# Edits to a minibinder against a thioredoxin-dependent peroxiredoxin

The target is a thioredoxin-dependent peroxiredoxin from Pseudomonadota.

Target sequence: MTTDDTPASLPDDGAADHLTSGLVLPDMALPSSRGGMLNLSTRAGAAVVYVYPWTGRPGVSDPPGWDTIPGAHGSTPETEGFRDYYLKFRAQRIEVFGLSAQSPEHHAELIERLAVPFPLLSDETLALQAALKLPTFEAGGVTYLKRLTLLVRDGRITHTFYPVERPASHAREVLEWLDEKRRAIAR

Starting binder sequence: SKAKRELDERLATIAELYLPDMAGSRDLFKDLLGQLREAKRAGDTKRAAKVRRMLKNLREIMKKQQEDFEEELEEAREEGEERIAEEEAEEEEQ

A model of the two together, with the target as the first chain:
């Protein structure tokens, strides 16, 4: 038997249309994989915040129905992409943060196993989700954040990538987008 | 002259886009050198190897930053000097 089903494209459902340039991030501290709390709204400078649904662990099954939910898969290769391109973001003075509704303990395991050089932030309580109206889906009675990426400067959104169709190449695509904007300014 | 002012402004814009990032990359390089020194002192060979790879990658990124900066400056100067020459030629016809 072949599984020659090409996944349907991940259409833009408009669920992130309100995450517009200039939107002020909520004044909210989130648990960090590095320990302690981190508040995106009070940090100076630029950051990329990639939001993802869920990463697994060796020996742990996917959430129920995961293969049938468009965009649910891809968080590990997405994180590996941001890890591999981390220095290129930092060379532009851009910090990198990951965000999911998984616990800080799950995030700490992930950063150790994949050697992730940046913090992962936990919205396990869904408080940030509620404040920003981040899009979600459910699987097995559990709420997950849909995949999107925020560019942030001085506590405000400057750009939103949604939907994220190709999680594995997304970090590279964000860098390419930034390079094109830089070249446009220099012209 | 208008053409000369426009060139000066464009060169300043290019410098503002590149110089802070290049300085930040140099600071990051120094920080990674410190981390390498600490890892070697601690006998942490796995961390030392990781930081060594990061330094190699950053060095290549810094080289590209320098090349891109120089290329942007050269392009701006060439285009700006063409416009200055055109402006001077038009003034001579008057």
């Amino acid at each position: 038997m072949t599984t020659d089903d090409t996944p349907a494209s991940l259409p833009d459902d408009g669920a992130a249309d309100h995450l517009t340039s200039g939107l002020v991030l909520p004044d909210m501290a989130l648990p960090s994989s590095r320990g302690g709390m981190l508040n995106l709204s009070t940090r100076a400078g630029a950051a990329v915040v990639y939001v993802y649904p869920w990463t697994g662990r060796p020996g742990v099954s996917d959430p129920p129905g995961w293969d049938t939910i468009p965009g649910a898969h891809g968080s590990t290769p997405e994180t590996e992409g941001f890890r591999d391109y981390y220095l290129k973001f930092r060379a532009q003075r851009i910090e990198v943060f990951g965000l999911s509704a998984q616990s800080p303990e799950h995030h700490a395991e992930l950063i150790e196993r994949l050697a992730v050089p940046f913090p992962l932030l936990s919205d396990e309580t869904l408080a940030l989700q509620a404040a920003l109206k981040l899009p979600t889906f459910e699987a097995g009675g559990v709420t997950y954040l849909k995949r999107l990426t925020l560019l942030v400067r001085d506590g405000r959104i400057t750009h939103t990538f949604y939907p994220v169709e190709r999680p594995a190449s997304h970090a590279r695509e964000v860098l390419e987008w930034l390079d094109e904007k830089r070249r446009a300014i220099a012209r | 002259s208008k053409a000369k002012r426009e060139l000066d402004e464009r060169l300043a814009t290019i410098a503002e886009l590149y110089l802070p990032d290049m300085a930040g990359s140099r600071d990051l390089f120094k920080d990674l050198l410190g981390q390498l020194r600490e890892a070697k002192r601690a006998g942490d060979t796995k961390r030392a190897a990781k930081v060594r790879r990061m330094l190699k990658n950053l060095r290549e990124i810094m080289k590209k930053q320098q090349e891109d900066f120089e290329e942007e400056l050269e392009e701006a100067r060439e285009e700006g000097e063409e416009r200055i020459a055109e402006e001077e030629a038009e003034e001579e016809e008057q």

All structures here, and every gain, loss or lack of change, are computed estimates rather than measurements.

## M54V

The starting binder is the first working design. Its M54, on helix 2, rests against target L87 and is changed to valine. Predicted affinity falls steeply, and no reliable bound arrangement emerges. The short, branched valine probably cannot match methionine's reach, and it is less suited to a helix.

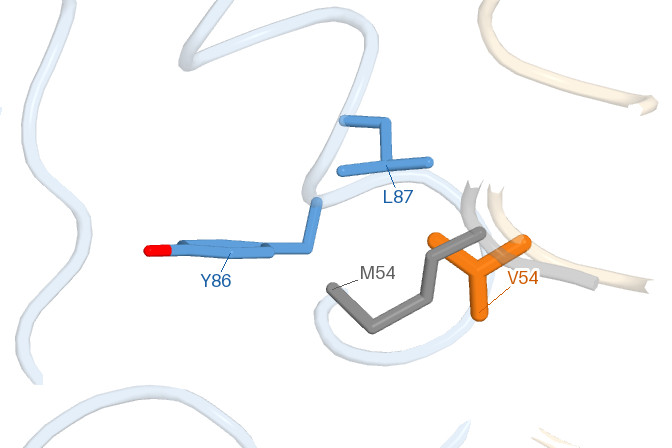
M54V beside target Y86 and L87, with the old side chain in gray, the new one in orange and target residues in blue. Here and below, any dashes link polar atoms that lie close in one sampled model; only those that persist from model to model count as bonds in the text.

## M54F

Phenylalanine now replaces the same methionine next to target L87. This edit is predicted to weaken binding greatly, although F54 still meets L87 and binder Y18 gains contact with target R182. The contacts do not explain the loss, but together with valine the result suggests a need for a long, flexible side chain.

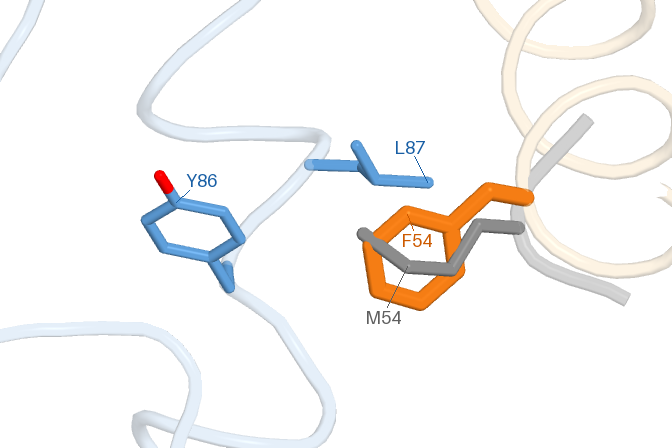
M54F with target Y86 and L87.

## I61A

Binder I61, on helix 2, lies against target L87 and K88. Trimming it to alanine is predicted to destabilize the complex severely, leaving the binder's placement uncertain. A methyl group likely covers too little of the leucine and of the lysine's hydrocarbon stem.

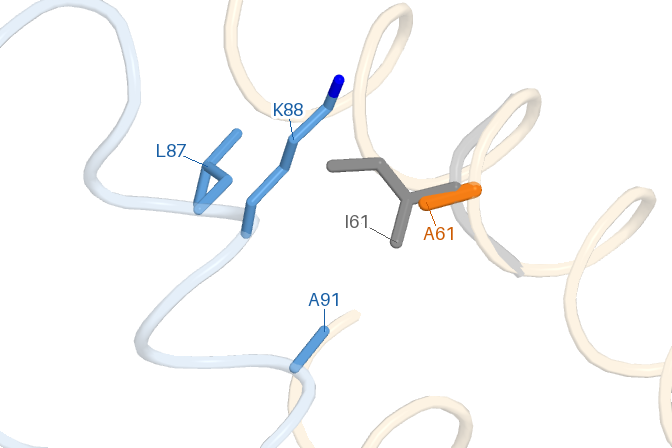
I61A laid onto the earlier pose, near target L87, K88 and A91.

## D21E

On helix 1, binder D21 touches target Q92 and forms salt bridges with R93 and R182. Glutamate keeps the charge and adds a methylene group. Predicted affinity drops sharply, and the mutant has no well-defined pose. The longer side chain may misplace the carboxylate relative to the arginines.

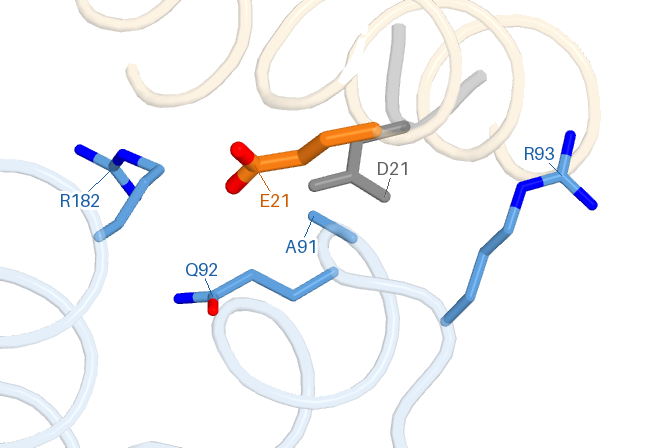
D21E among target A91, Q92, R93 and R182.

## L17F

Binder L17, which sits on helix 1 against target I185 and A186, becomes phenylalanine. The edit is predicted to weaken binding substantially. The binder shifts, bringing F17 against target D179, R182 and R183. Binder T13, Y18 and D27 gain contacts, but D21 loses its salt bridge to target R93, and binder Q65 its hydrogen bond to the target's A91 backbone. The ring may fit leucine's site poorly.

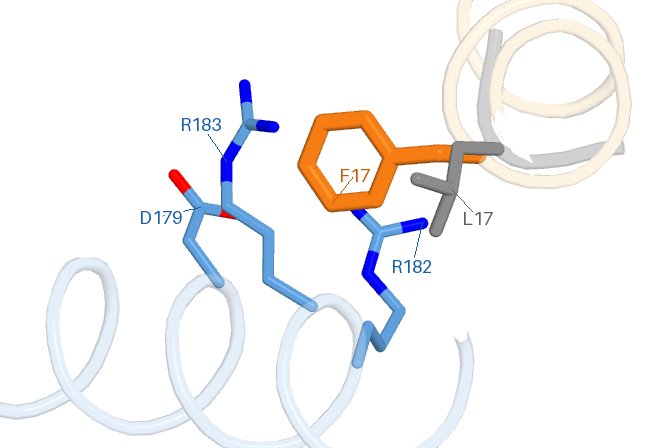
L17F with target D179, R182 and R183, the old binder laid onto the new pose.

## D21Y

Tyrosine takes the place of binder D21, the partner of target Q92, R93 and R182. The complex is predicted to be strongly destabilized, and no dependable docking is found. Losing the negative charge between arginines is a plausible cause, perhaps compounded by the ring's bulk.

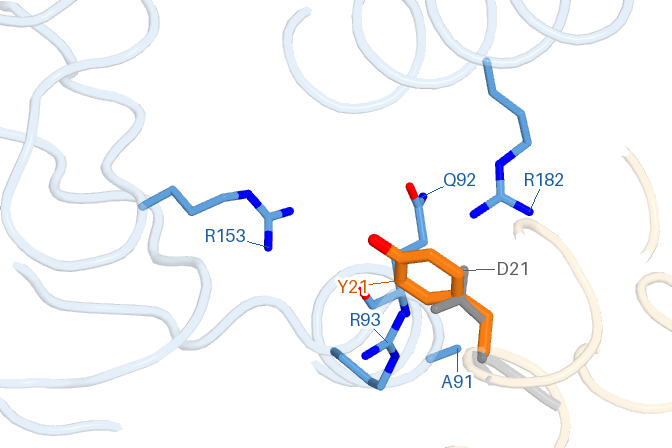
D21Y laid onto the earlier pose, near target Q92, R93, R153 and R182.

## D21Q

Glutamine puts a neutral amide where binder D21 pairs with target R93 and R182. Predicted affinity falls far below that of the working design. Q21 touches target Q92 and R182 but cannot form salt bridges, and binder L17 leaves target I185 and A186. New ion pairs, from binder D27 and E72 to target R93 and R183 respectively, apparently cannot compensate.

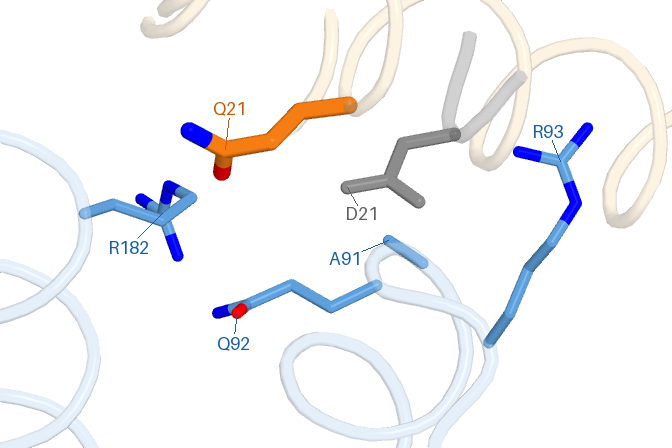
D21Q with target A91, Q92, R93 and R182.

## L28G

Binder L28, on helix 1, only grazes target L87 and R90. Replacing it with glycine is predicted to weaken binding greatly, and the bound geometry becomes uncertain. With so little direct contact at stake, the cause may lie within the binder, since glycine removes packing and tends to loosen helices.

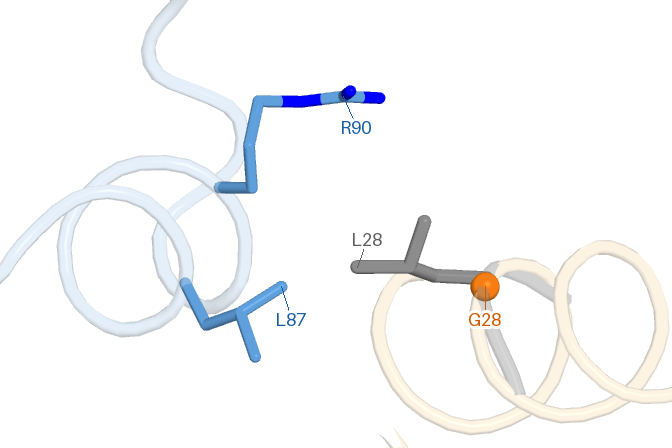
L28G laid onto the earlier pose, beside target L87 and R90.

## L7F

Binder L7, early in helix 1, has no lasting contact with the target and is changed to phenylalanine. Predicted affinity is essentially unchanged. Binder L17 gains contact with target R182, but F7 stays clear of the interface, which probably explains the tolerance. The edit is not kept.

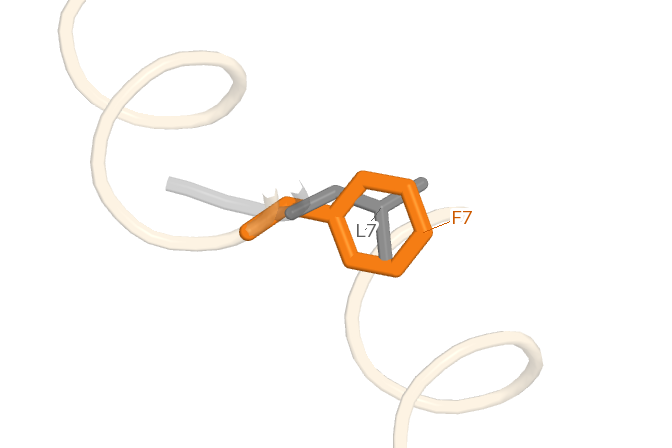
L7F, with no target residue near enough to be drawn.

## P20A

Alanine replaces binder P20, a helix 1 residue that brushes target R93. The edit is predicted to destabilize the complex. A20 touches R93 just as lightly, and binder D27 gains a salt bridge to it. However, binder L17 parts from target I185 and A186, and binder D21 from target Q92. Proline may shape the backbone so that these neighbors meet their partners.

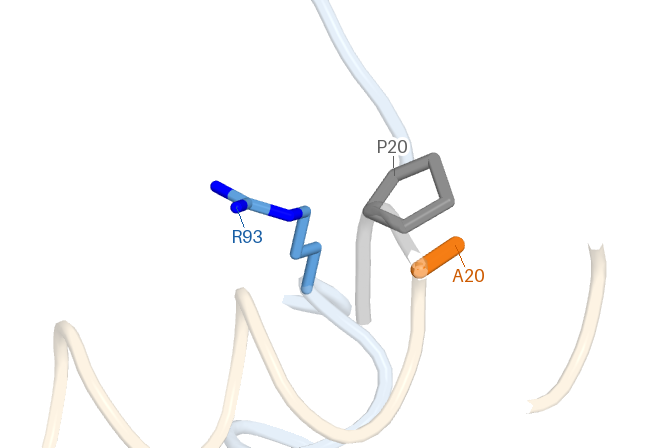
P20A next to target R93.

## D21W

Binder D21, in contact with target Q92, R93 and R182, is exchanged for tryptophan. A large fall in predicted affinity follows, with no trustworthy pose. As with tyrosine, a bulky neutral ring seems a poor substitute for a compact anion.

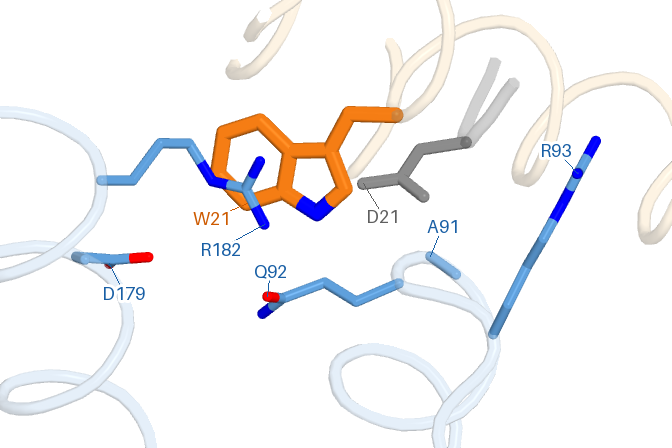
D21W among target Q92, R93, D179 and R182.

## N57Q

Binder N57, on helix 2, makes only glancing contact with target L87. Lengthening it to glutamine is predicted to strengthen binding. Q57 lies against L87 and hydrogen-bonds to the backbone of target D84. The extra methylene probably adds packing while bringing the amide within reach of the backbone. N57Q enters the working design.

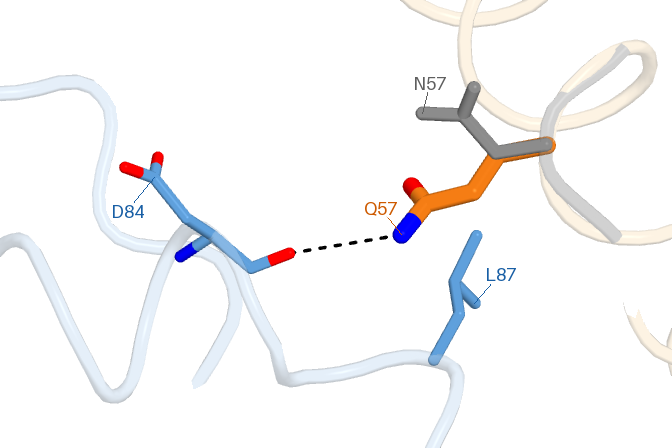
N57Q with target D84 and L87.

## G24F

Binder G24, on helix 1, has no persistent target contact and becomes phenylalanine in the design carrying N57Q. Predicted affinity rises. F24 settles against target R90 and R93, and binder Y18 gains a hydrogen bond to target R182, while binder M54 loses a contact with target Y86. Aromatic rings pair well with arginine, and this one likely fills vacant space; replacing glycine may also steady the helix. The working design now carries both edits.

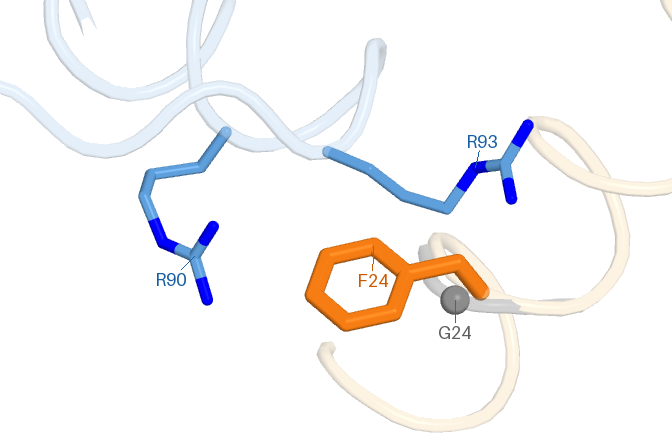
G24F with target R90 and R93.

## P20M

In this working design, binder P20 still just skims target R93. Changing it to methionine is predicted to destabilize the complex greatly. M20 makes fuller contact with R93, and binder R10 and D21 gain interactions, but binder T13 and L17 lose target I185, and L17 also leaves target A186. Alanine displaced L17 too, which supports a structural role for proline.

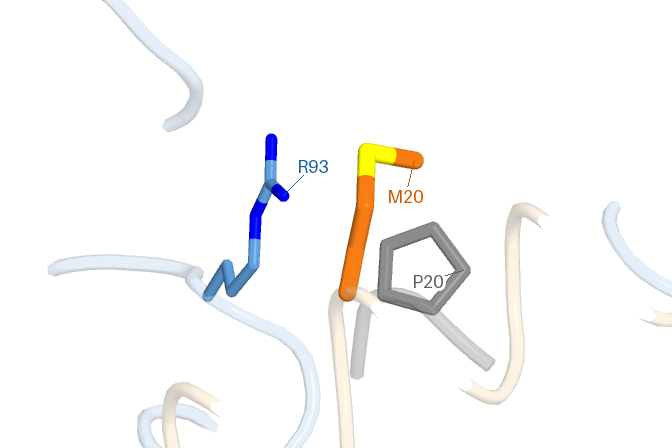
P20M next to target R93.

## L17Y

Binder L17, now nestled against target R182, I185 and A186, is replaced by tyrosine. Predicted affinity falls sharply. Y17 retains R182 and I185 but not A186. Binder R10 loses its hydrogen bond to the target's A186 backbone, and binder T13 separates from target I185. Like phenylalanine, tyrosine appears too large or too flat for this site.

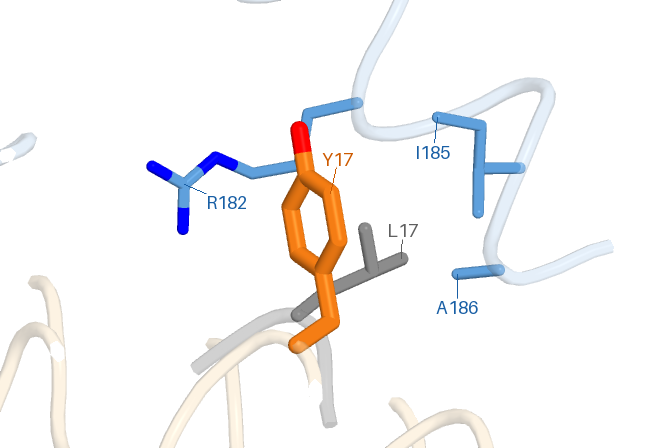
L17Y with target R182, I185 and A186.

## D21E alongside G24F and N57Q

Glutamate again replaces binder D21, which in this working design touches target Q92 and pairs with R93. The edit is predicted to weaken binding. E21 keeps Q92 but bridges to target R182 instead of R93, and binder Y18 loses its hydrogen bond to R182. The penalty is milder than before, yet both backgrounds suggest that length matters as well as charge.

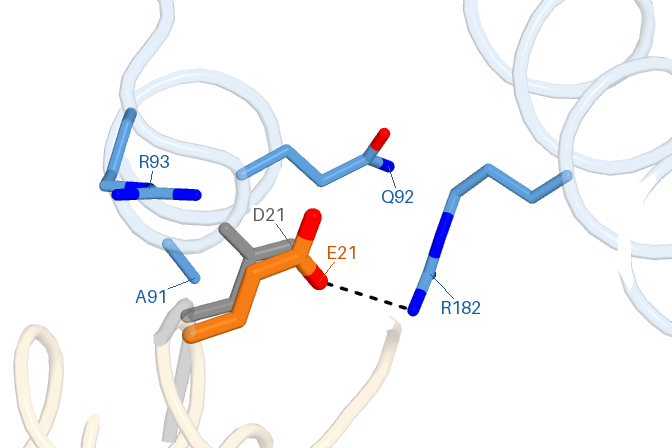
D21E in the design carrying G24F and N57Q, with target A91, Q92, R93 and R182.

## I61S

Serine replaces binder I61 at its contact with target L87 and K88. The mutant's predicted affinity is far lower. S61 reaches only K88, and binder T13 and Y18 lose interactions. Binder S25 and Q57 gain hydrogen bonds to the target backbone and D21 a salt bridge to target R182, but these seem unable to replace the hydrophobic bulk that alanine also lacks.

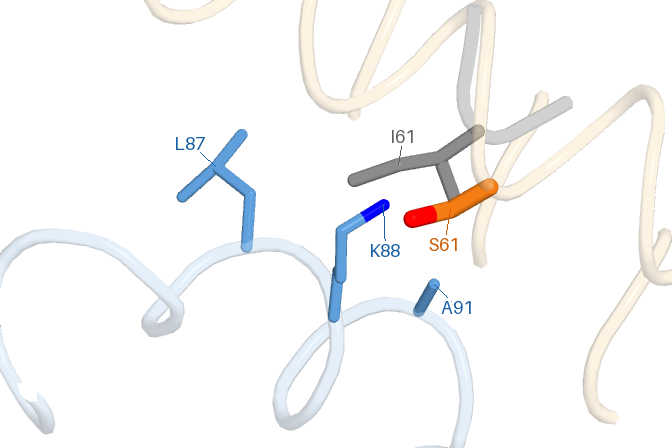
I61S with target L87, K88 and A91.

## The final design and the target's preferences

The best design overall carries G24F and N57Q, and is predicted to bind far more strongly than the starting binder, with a confidently modelled interface.

Final binder sequence: SKAKRELDERLATIAELYLPDMAFSRDLFKDLLGQLREAKRAGDTKRAAKVRRMLKQLREIMKKQQEDFEEELEEAREEGEERIAEEEAEEEEQ

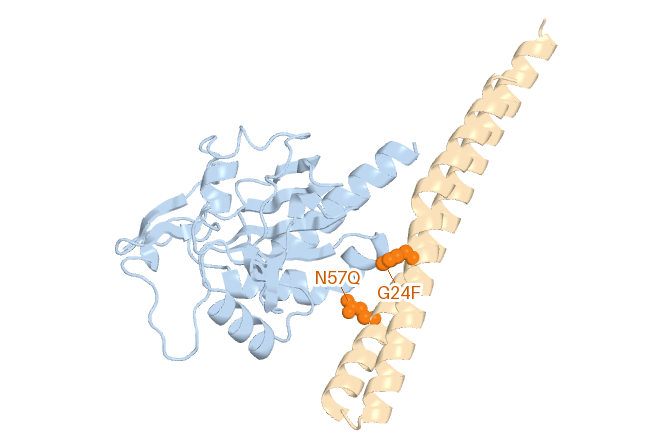
The final complex, with the target in pale blue, the binder in pale orange and the G24F and N57Q side chains as orange spheres.

On binder helix 2, the predictions favor flexible M54, bulky aliphatic I61 and the long amide of Q57 around target L87, with Q57 also reaching the target's D84 backbone. On helix 1, they favor leucine at 17 against target R182, I185 and A186, a short acid at 21 beside target R93, and an aromatic ring at 24 against target R90 and R93. Binder R10 and Q65 add hydrogen bonds to the target backbone, and binder E72 and E75 pair with target R183 and R187, though no edit tests these positions.

The predictions also favor keeping binder P20 and L28, despite their slight contacts. They disfavor rings at 17, longer or neutral residues at 21, valine or phenylalanine at 54, and small residues at 61, even when such edits create new contacts elsewhere.